The target is an XRE family transcriptional regulator from Gemmatimonadota.

Target sequence: MQPPRRIRKLFAGDAPTDPEGVRALMEKLAREGDKAGQSDVRLIPQMREAVIERVERTSLRSVAREIGMSPSGLKKFLDGNMPYTKTIHRLRRWYLQHAAEAREELSDEAAFAALRVLVHDLPPGMQAQTVDAMLHCMEQSYTRSRRDIPAWVAEMRERYGLPPR

Starting minibinder: SSIEERRAAFRYFLRLLREPLGIEPEEESEEESEEERILRDYRSVSPALPGPFQRSLLPYPRERAGIPPSQ

All structures here are computer models, and every effect on binding is predicted from them rather than measured.

## Trial 1

In silico, E19R/L57M lowers affinity relative to the starting design, the first baseline. Glu19, on the binder's first helix, forms a salt bridge with target Arg147 and rests against target Leu106. Arg19 keeps only a backbone hydrogen bond to Arg147, and the charge reversal is a plausible cost. On helix 3, Met57 trades target Ala133 for Thr130, which may also contribute.

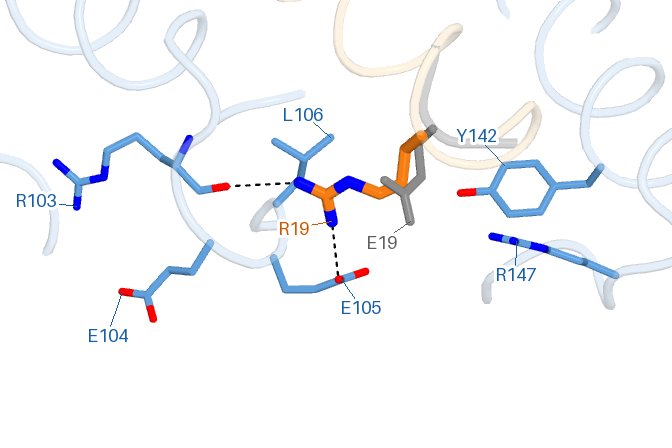
E19R near target Leu106 and Arg147, with the old side chain gray, the new one orange and target residues blue. The close-ups each come from a single predicted structure, whose polar contacts are dashed; the text follows the consensus of the predictions, so the two can differ.

## Trial 2

Introducing P20A/P59R raises predicted affinity. Ala20 preserves the proline's packing against target Ser141 and Tyr142 and its backbone hydrogen bond to Ser145. Pro59 only grazes target Thr130, and Arg59 has no lasting contact. Both mutations remove a proline from a helix, which may ease backbone geometry, and binder Leu21, Pro50 and Gln54 gain contacts. The pair joins the baseline.

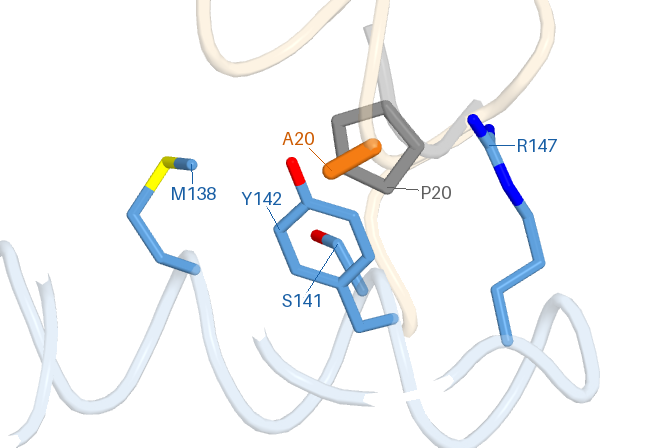
P20A beside target Met138, Ser141, Tyr142 and Arg147.

## Trial 3

R7I/E19D/F53Q is predicted to strongly disfavor complex formation and is dropped. Position 7 makes no stable contact as either residue, Asp19 adds a salt bridge to target Arg147, and Gln53 loses only a faint touch on target His136. These local changes do not explain so large a decline. The pose shifts, however, and binder Phe10, Pro50 and Gln54 lose packing.

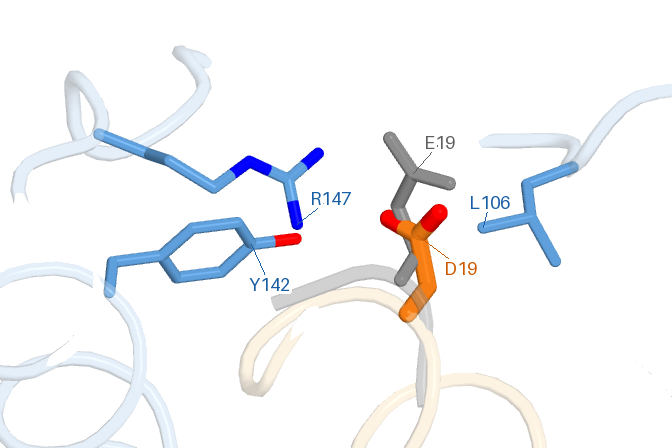
E19D with target Leu106, Tyr142 and Arg147.

## Trial 4

The prediction for R6L/L17M is a large loss of affinity. In the baseline, Arg6 brushes target Val117 and Leu118, while Leu17 sits against target Cys137 and Met138. The variant cannot be placed reliably on the target, so its contacts are unknown and neither helix 1 mutation can be singled out.

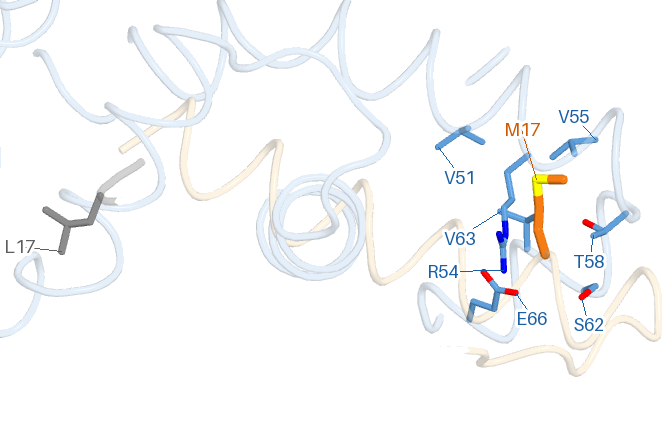
L17M laid onto the earlier design's pose, with target Val51, Arg54, Val55 and Thr58 among the residues drawn.

## Trial 5

For A20E/L21F/P25K, computed affinity falls far below the baseline. Glu20 adds a hydrogen bond to target Ser141 and a salt bridge to Arg147. Phe21 stays on Ser141, and loop residue 25 remains marginal. Meanwhile, binder Glu19 loses its backbone bond to target Arg147, and Leu17 leaves target Cys137. Larger side chains may crowd the end of helix 1, outweighing the new polar contacts.

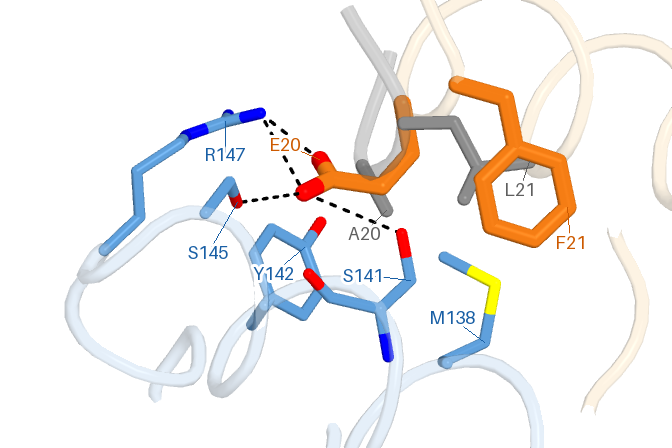
A20E and L21F near target Ser141, Tyr142, Ser145 and Arg147.

## Trial 6

Introducing P50R/L57A leaves predicted affinity about the same, and the baseline stands. Arg50 gives up the loop proline's contacts with target Gln140 and Arg144. Ala57 still meets target Ala133 but no longer reaches His136, which binder Phe53 picks up. This part of the interface appears forgiving.

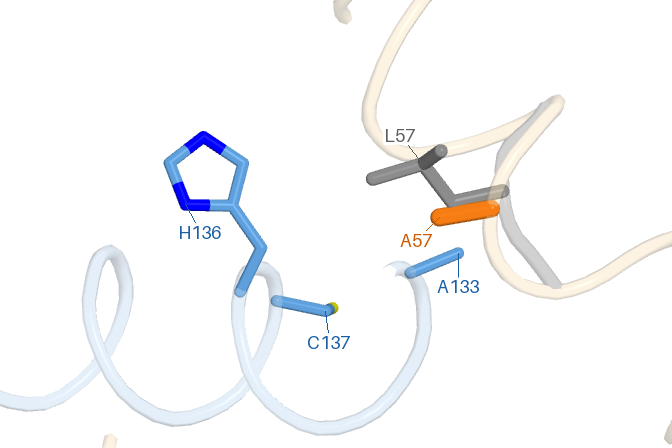
L57A facing target Ala133, His136 and Cys137.

## Trial 7

Relative to the baseline, E4A/E19D/P61L favors the modelled complex, and all three are carried forward. Ala4 packs against target Arg93 as the glutamate does. Asp19 restores the salt bridge to target Arg147 that the baseline's Glu19 lacks. Leu61 loses the proline's contacts with target Thr130 and Met134, while binder Phe13 and Tyr60 regain target Leu118.

The salt bridge is an attractive explanation, but it also forms in trial 3, so it guarantees nothing. Removing another helical proline may matter too.

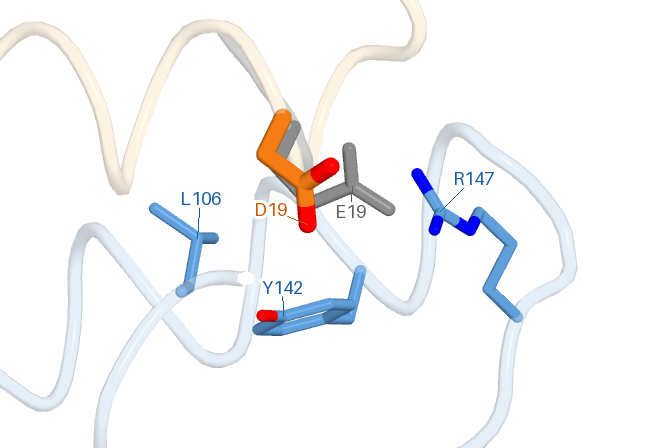
E19D alongside target Leu106, Tyr142 and Arg147.

## Trial 8

R11M/L21V comes out affinity-neutral in the prediction and is not kept. Met11 replaces a salt bridge to target Glu101 with simple packing, and the shorter Val21 draws back from target Ser141. Neither original contact looks essential, although a new hydrogen bond from binder Asp19 to target Tyr142 may compensate.

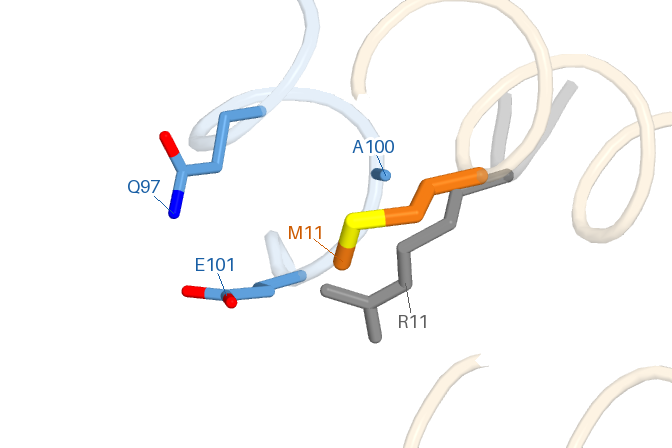
R11M near target Gln97, Ala100 and Glu101.

## Trial 9

In silico, A9V/P50K causes a steep drop in affinity. No dependable pose emerges. Baseline Ala9 nestles among target Ala114, Val117 and Leu118, whereas Pro50 merely skims target Gln140. Since position 50 accepts another positive residue in trial 6, the likelier cause is a branched valine in a space suited to alanine.

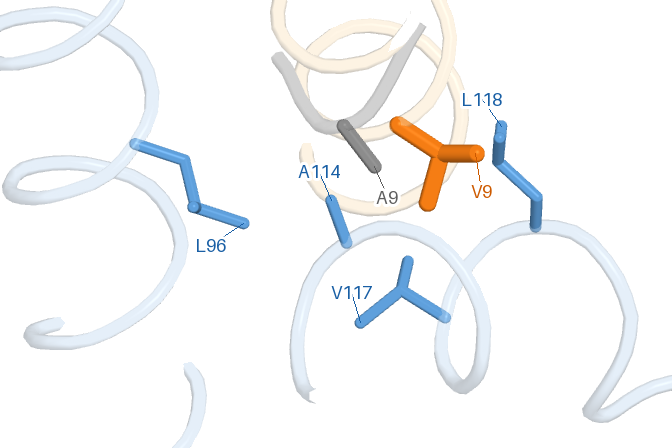
A9V laid onto the earlier design's pose, among target Leu96, Ala114, Val117 and Leu118.

## Trial 10

Introducing R6L/F13W/R15M sharply lowers predicted affinity. Again the model finds no convincing placement. In the baseline, Arg6 pairs with target Asp121, Phe13 lies among target Leu115, Leu118, Met134 and Met138, and Arg15 hydrogen-bonds to the target backbone at Ala99 and Glu104. Leucine and methionine cannot supply those polar interactions, and tryptophan may be too large. R6L is shared with trial 4, which makes it a suspect without isolating it.

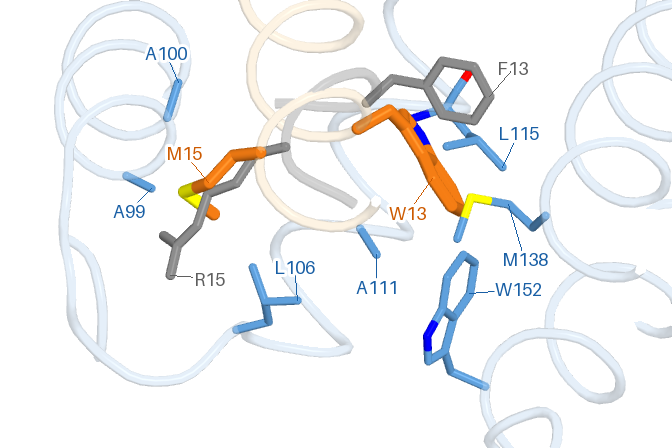
F13W and R15M laid onto the earlier design's pose, near target Ala99, Leu106, Leu115 and Met138.

## Trial 11

E28K/L49I seems to leave the modelled complex about as favorable as before, so the baseline is unchanged. Lys28 removes a like-charge approach to target Glu101 but forms no salt bridge. Ile49 sits more firmly against target Cys137, while binder Phe53 leaves that residue, and Phe10 and Tyr60 leave target Leu118. These loop mutations appear to redistribute contacts without net benefit.

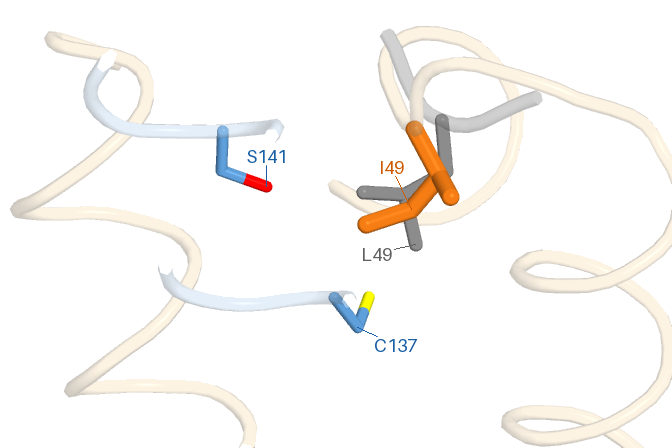
L49I next to target Cys137 and Ser141.

## Trial 12

A8L/L17F/L21D is predicted to reduce affinity greatly. Leu8 keeps target Gln97 but loses Leu96, and Phe17 meets target Cys137 and Met138 as the leucine does. Asp21 gains hydrogen bonds to target Ser141 and Ser145 and a salt bridge to Arg144. Yet binder Phe10, Arg15 and Ala20 all lose packing, suggesting that extra bulk at 8 or 17 unseats the helix. The aspartate may also pay a price for shedding water.

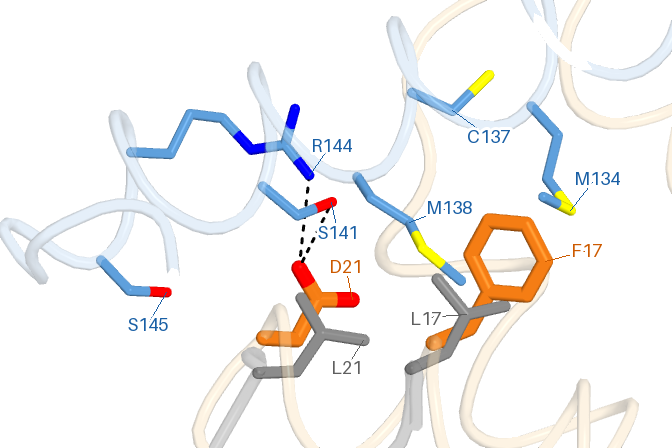
L21D and L17F near target Cys137, Met138, Ser141 and Arg144.

## Trial 13

With F53Q/S70D, computed affinity improves, and the variant becomes the baseline. Gln53 surrenders the phenylalanine's packing on target Cys137, and position 70 has no persistent contact before or after. Any benefit looks indirect: binder Ser1 gains a hydrogen bond to the backbone of target Val117, Leu49's backbone bonds to target Arg144, and Pro50 settles against target Gln140.

Two of trial 3's mutations have now appeared in improved designs. That points to R7I, or to the different sequence context, as the trouble there.

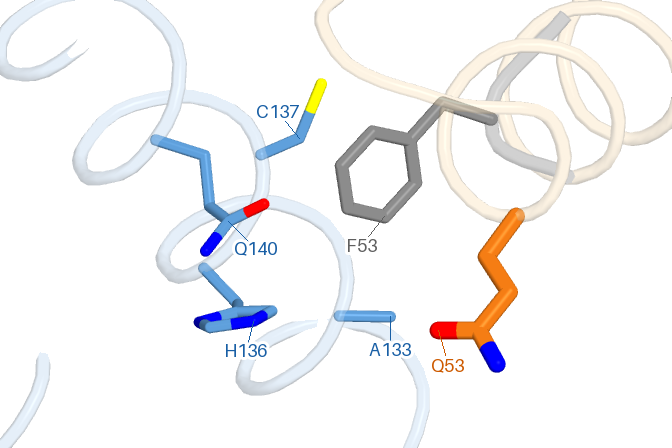
F53Q near target Ala133, His136, Cys137 and Gln140.

## Trial 14

Introducing A20R/G22R/E34N weakens predicted binding. Arg20 hydrogen-bonds to target Tyr142 but loses packing on Ser141. Arg22 makes no stable contact, and Asn34, on helix 2, loses the glutamate's hydrogen bond to target Gln97. Positive charge near target Arg147 could be unfavorable. Together with trial 5, the result also hints that position 20 is best kept small, whatever the charge.

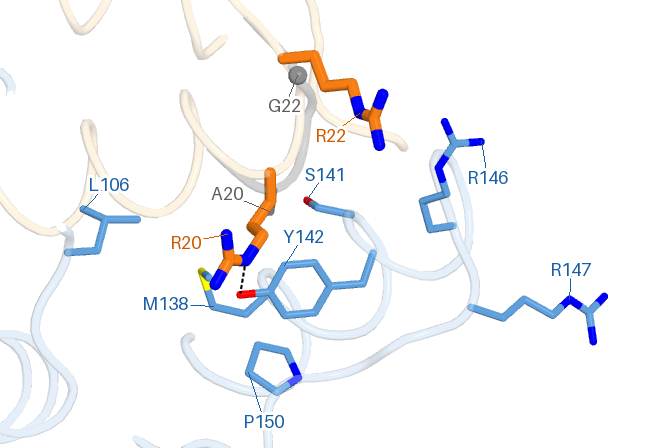
A20R and G22R near target Ser141, Tyr142, Arg146 and Arg147.

## Trial 15

Relative to the baseline, A4P/Y60W leaves predicted complex formation essentially unaffected and is set aside. Position 4 only just reaches target Arg93 either way. Trp60 turns the tyrosine's glancing contacts with target Leu122, Met126 and Thr130 into fuller packing, but the pair gains nothing overall.

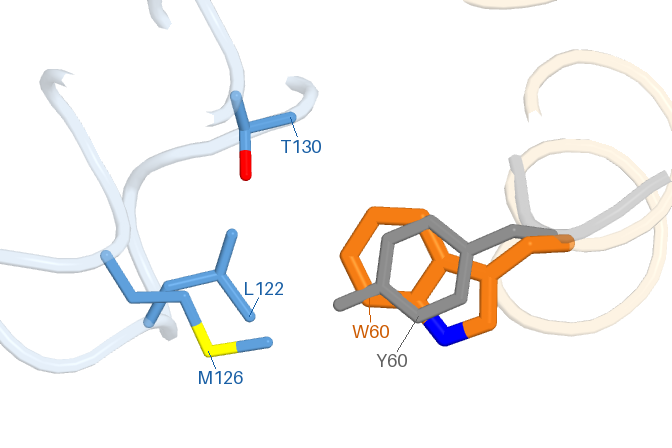
Y60W against target Leu122, Met126 and Thr130.

## Trial 16

The prediction classes S1N/R11Y/E28H as affinity-neutral, and the baseline stays. Asn1 loses the serine's hydrogen bond to target Val117. Tyr11 exchanges the salt bridge to target Glu101 for a hydrogen bond and packing, while His28 removes the like charge nearby. As in trials 8 and 11, the binder residues facing Glu101 appear tolerant of change.

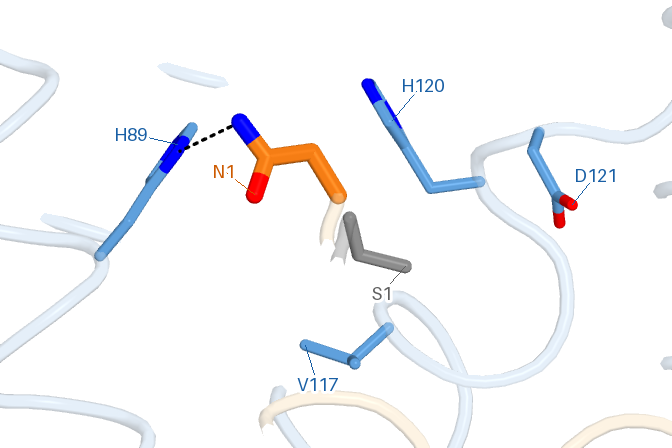
S1N near target His89, Val117, His120 and Asp121.

## Trial 17

In silico, the L16F/Q54N variant's affinity declines from the baseline. Phe16 retains the leucine's contacts with target Leu106, Ala111, Met138 and Trp152 and adds Ser107. Asn54 keeps target Cys137 and adds a hydrogen bond to Gln140. Despite these gains, binder Phe13 loses target Leu118, so the ring at 16 may overfill its pocket and disturb the neighboring helical turn.

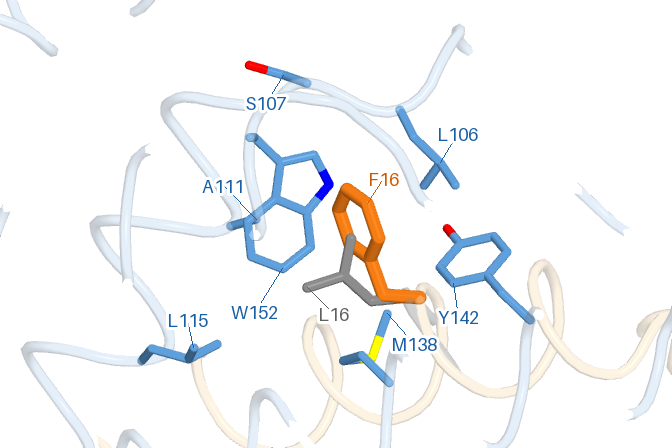
L16F among target Leu106, Ala111, Met138 and Trp152.

## Trial 18

Introducing D19E/S46A/Y60W roughly preserves predicted affinity, and the baseline is retained. Glu19 stays on target Leu106 but loses the backbone bond to Arg147, while position 46 remains away from the interface. Trp60 again covers target Leu122, Met126 and Thr130 without a net gain. Either acidic residue seems acceptable at 19.

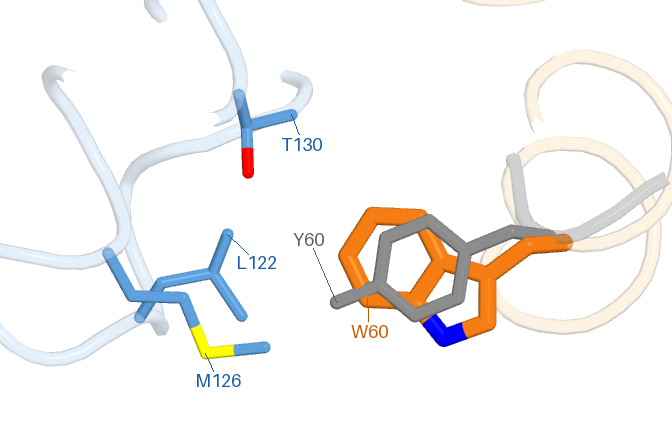
Y60W with target Leu122, Met126 and Thr130.

## Final design

The best design comes from trial 13 and carries E4A/E19D/P20A/F53Q/P59R/P61L/S70D. It is predicted to bind far better than the start, with a confidently modelled interface.

Final sequence: SSIAERRAAFRYFLRLLRDALGIEPEEESEEESEEERILRDYRSVSPALPGPQQRSLLRYLRERAGIPPDQ

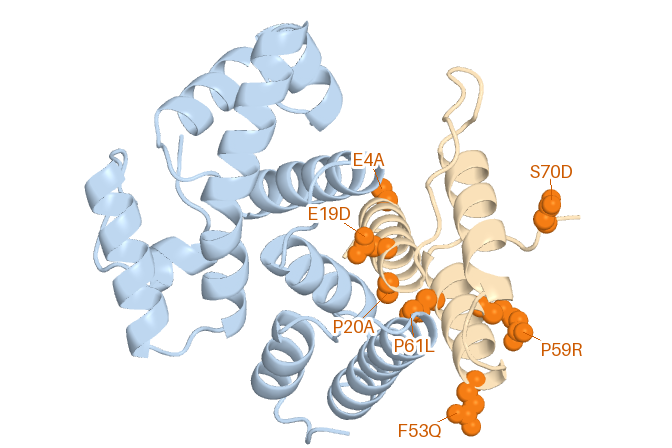
The final complex, with the target pale blue, the binder pale orange and side chains that differ from the start as orange spheres.

## What the target wants

The predictions favor a closely fitted first helix. Binder Ala8 and Ala9 lie against target Leu96 and Ala114 respectively, and Tyr12 spans target Ala99, Leu106 and Ala111. Binder Phe13, Leu16 and Leu17 cover the hydrophobic surface around target Leu115, Met138 and Trp152. Every variant that enlarges position 8, 9, 13, 16 or 17 fares worse, though always alongside other mutations.

Around this core, the models favor keeping binder Arg6 for target Asp121 and Arg15 for the target backbone at Ala99 and Glu104. They also favor an acidic residue at 19, facing target Arg147, and alanine at 20.

Binder positions 11, 28, 49, 57 and 60 tolerate the substitutions in the neutral variants, and replacing helical prolines accompanies two of the improvements. The changes to avoid, on these predictions, are extra bulk in the core, loss of the arginines at 6 and 15, and positive charge near target Arg147. New contacts are a poor guide when neighboring residues lose their fit.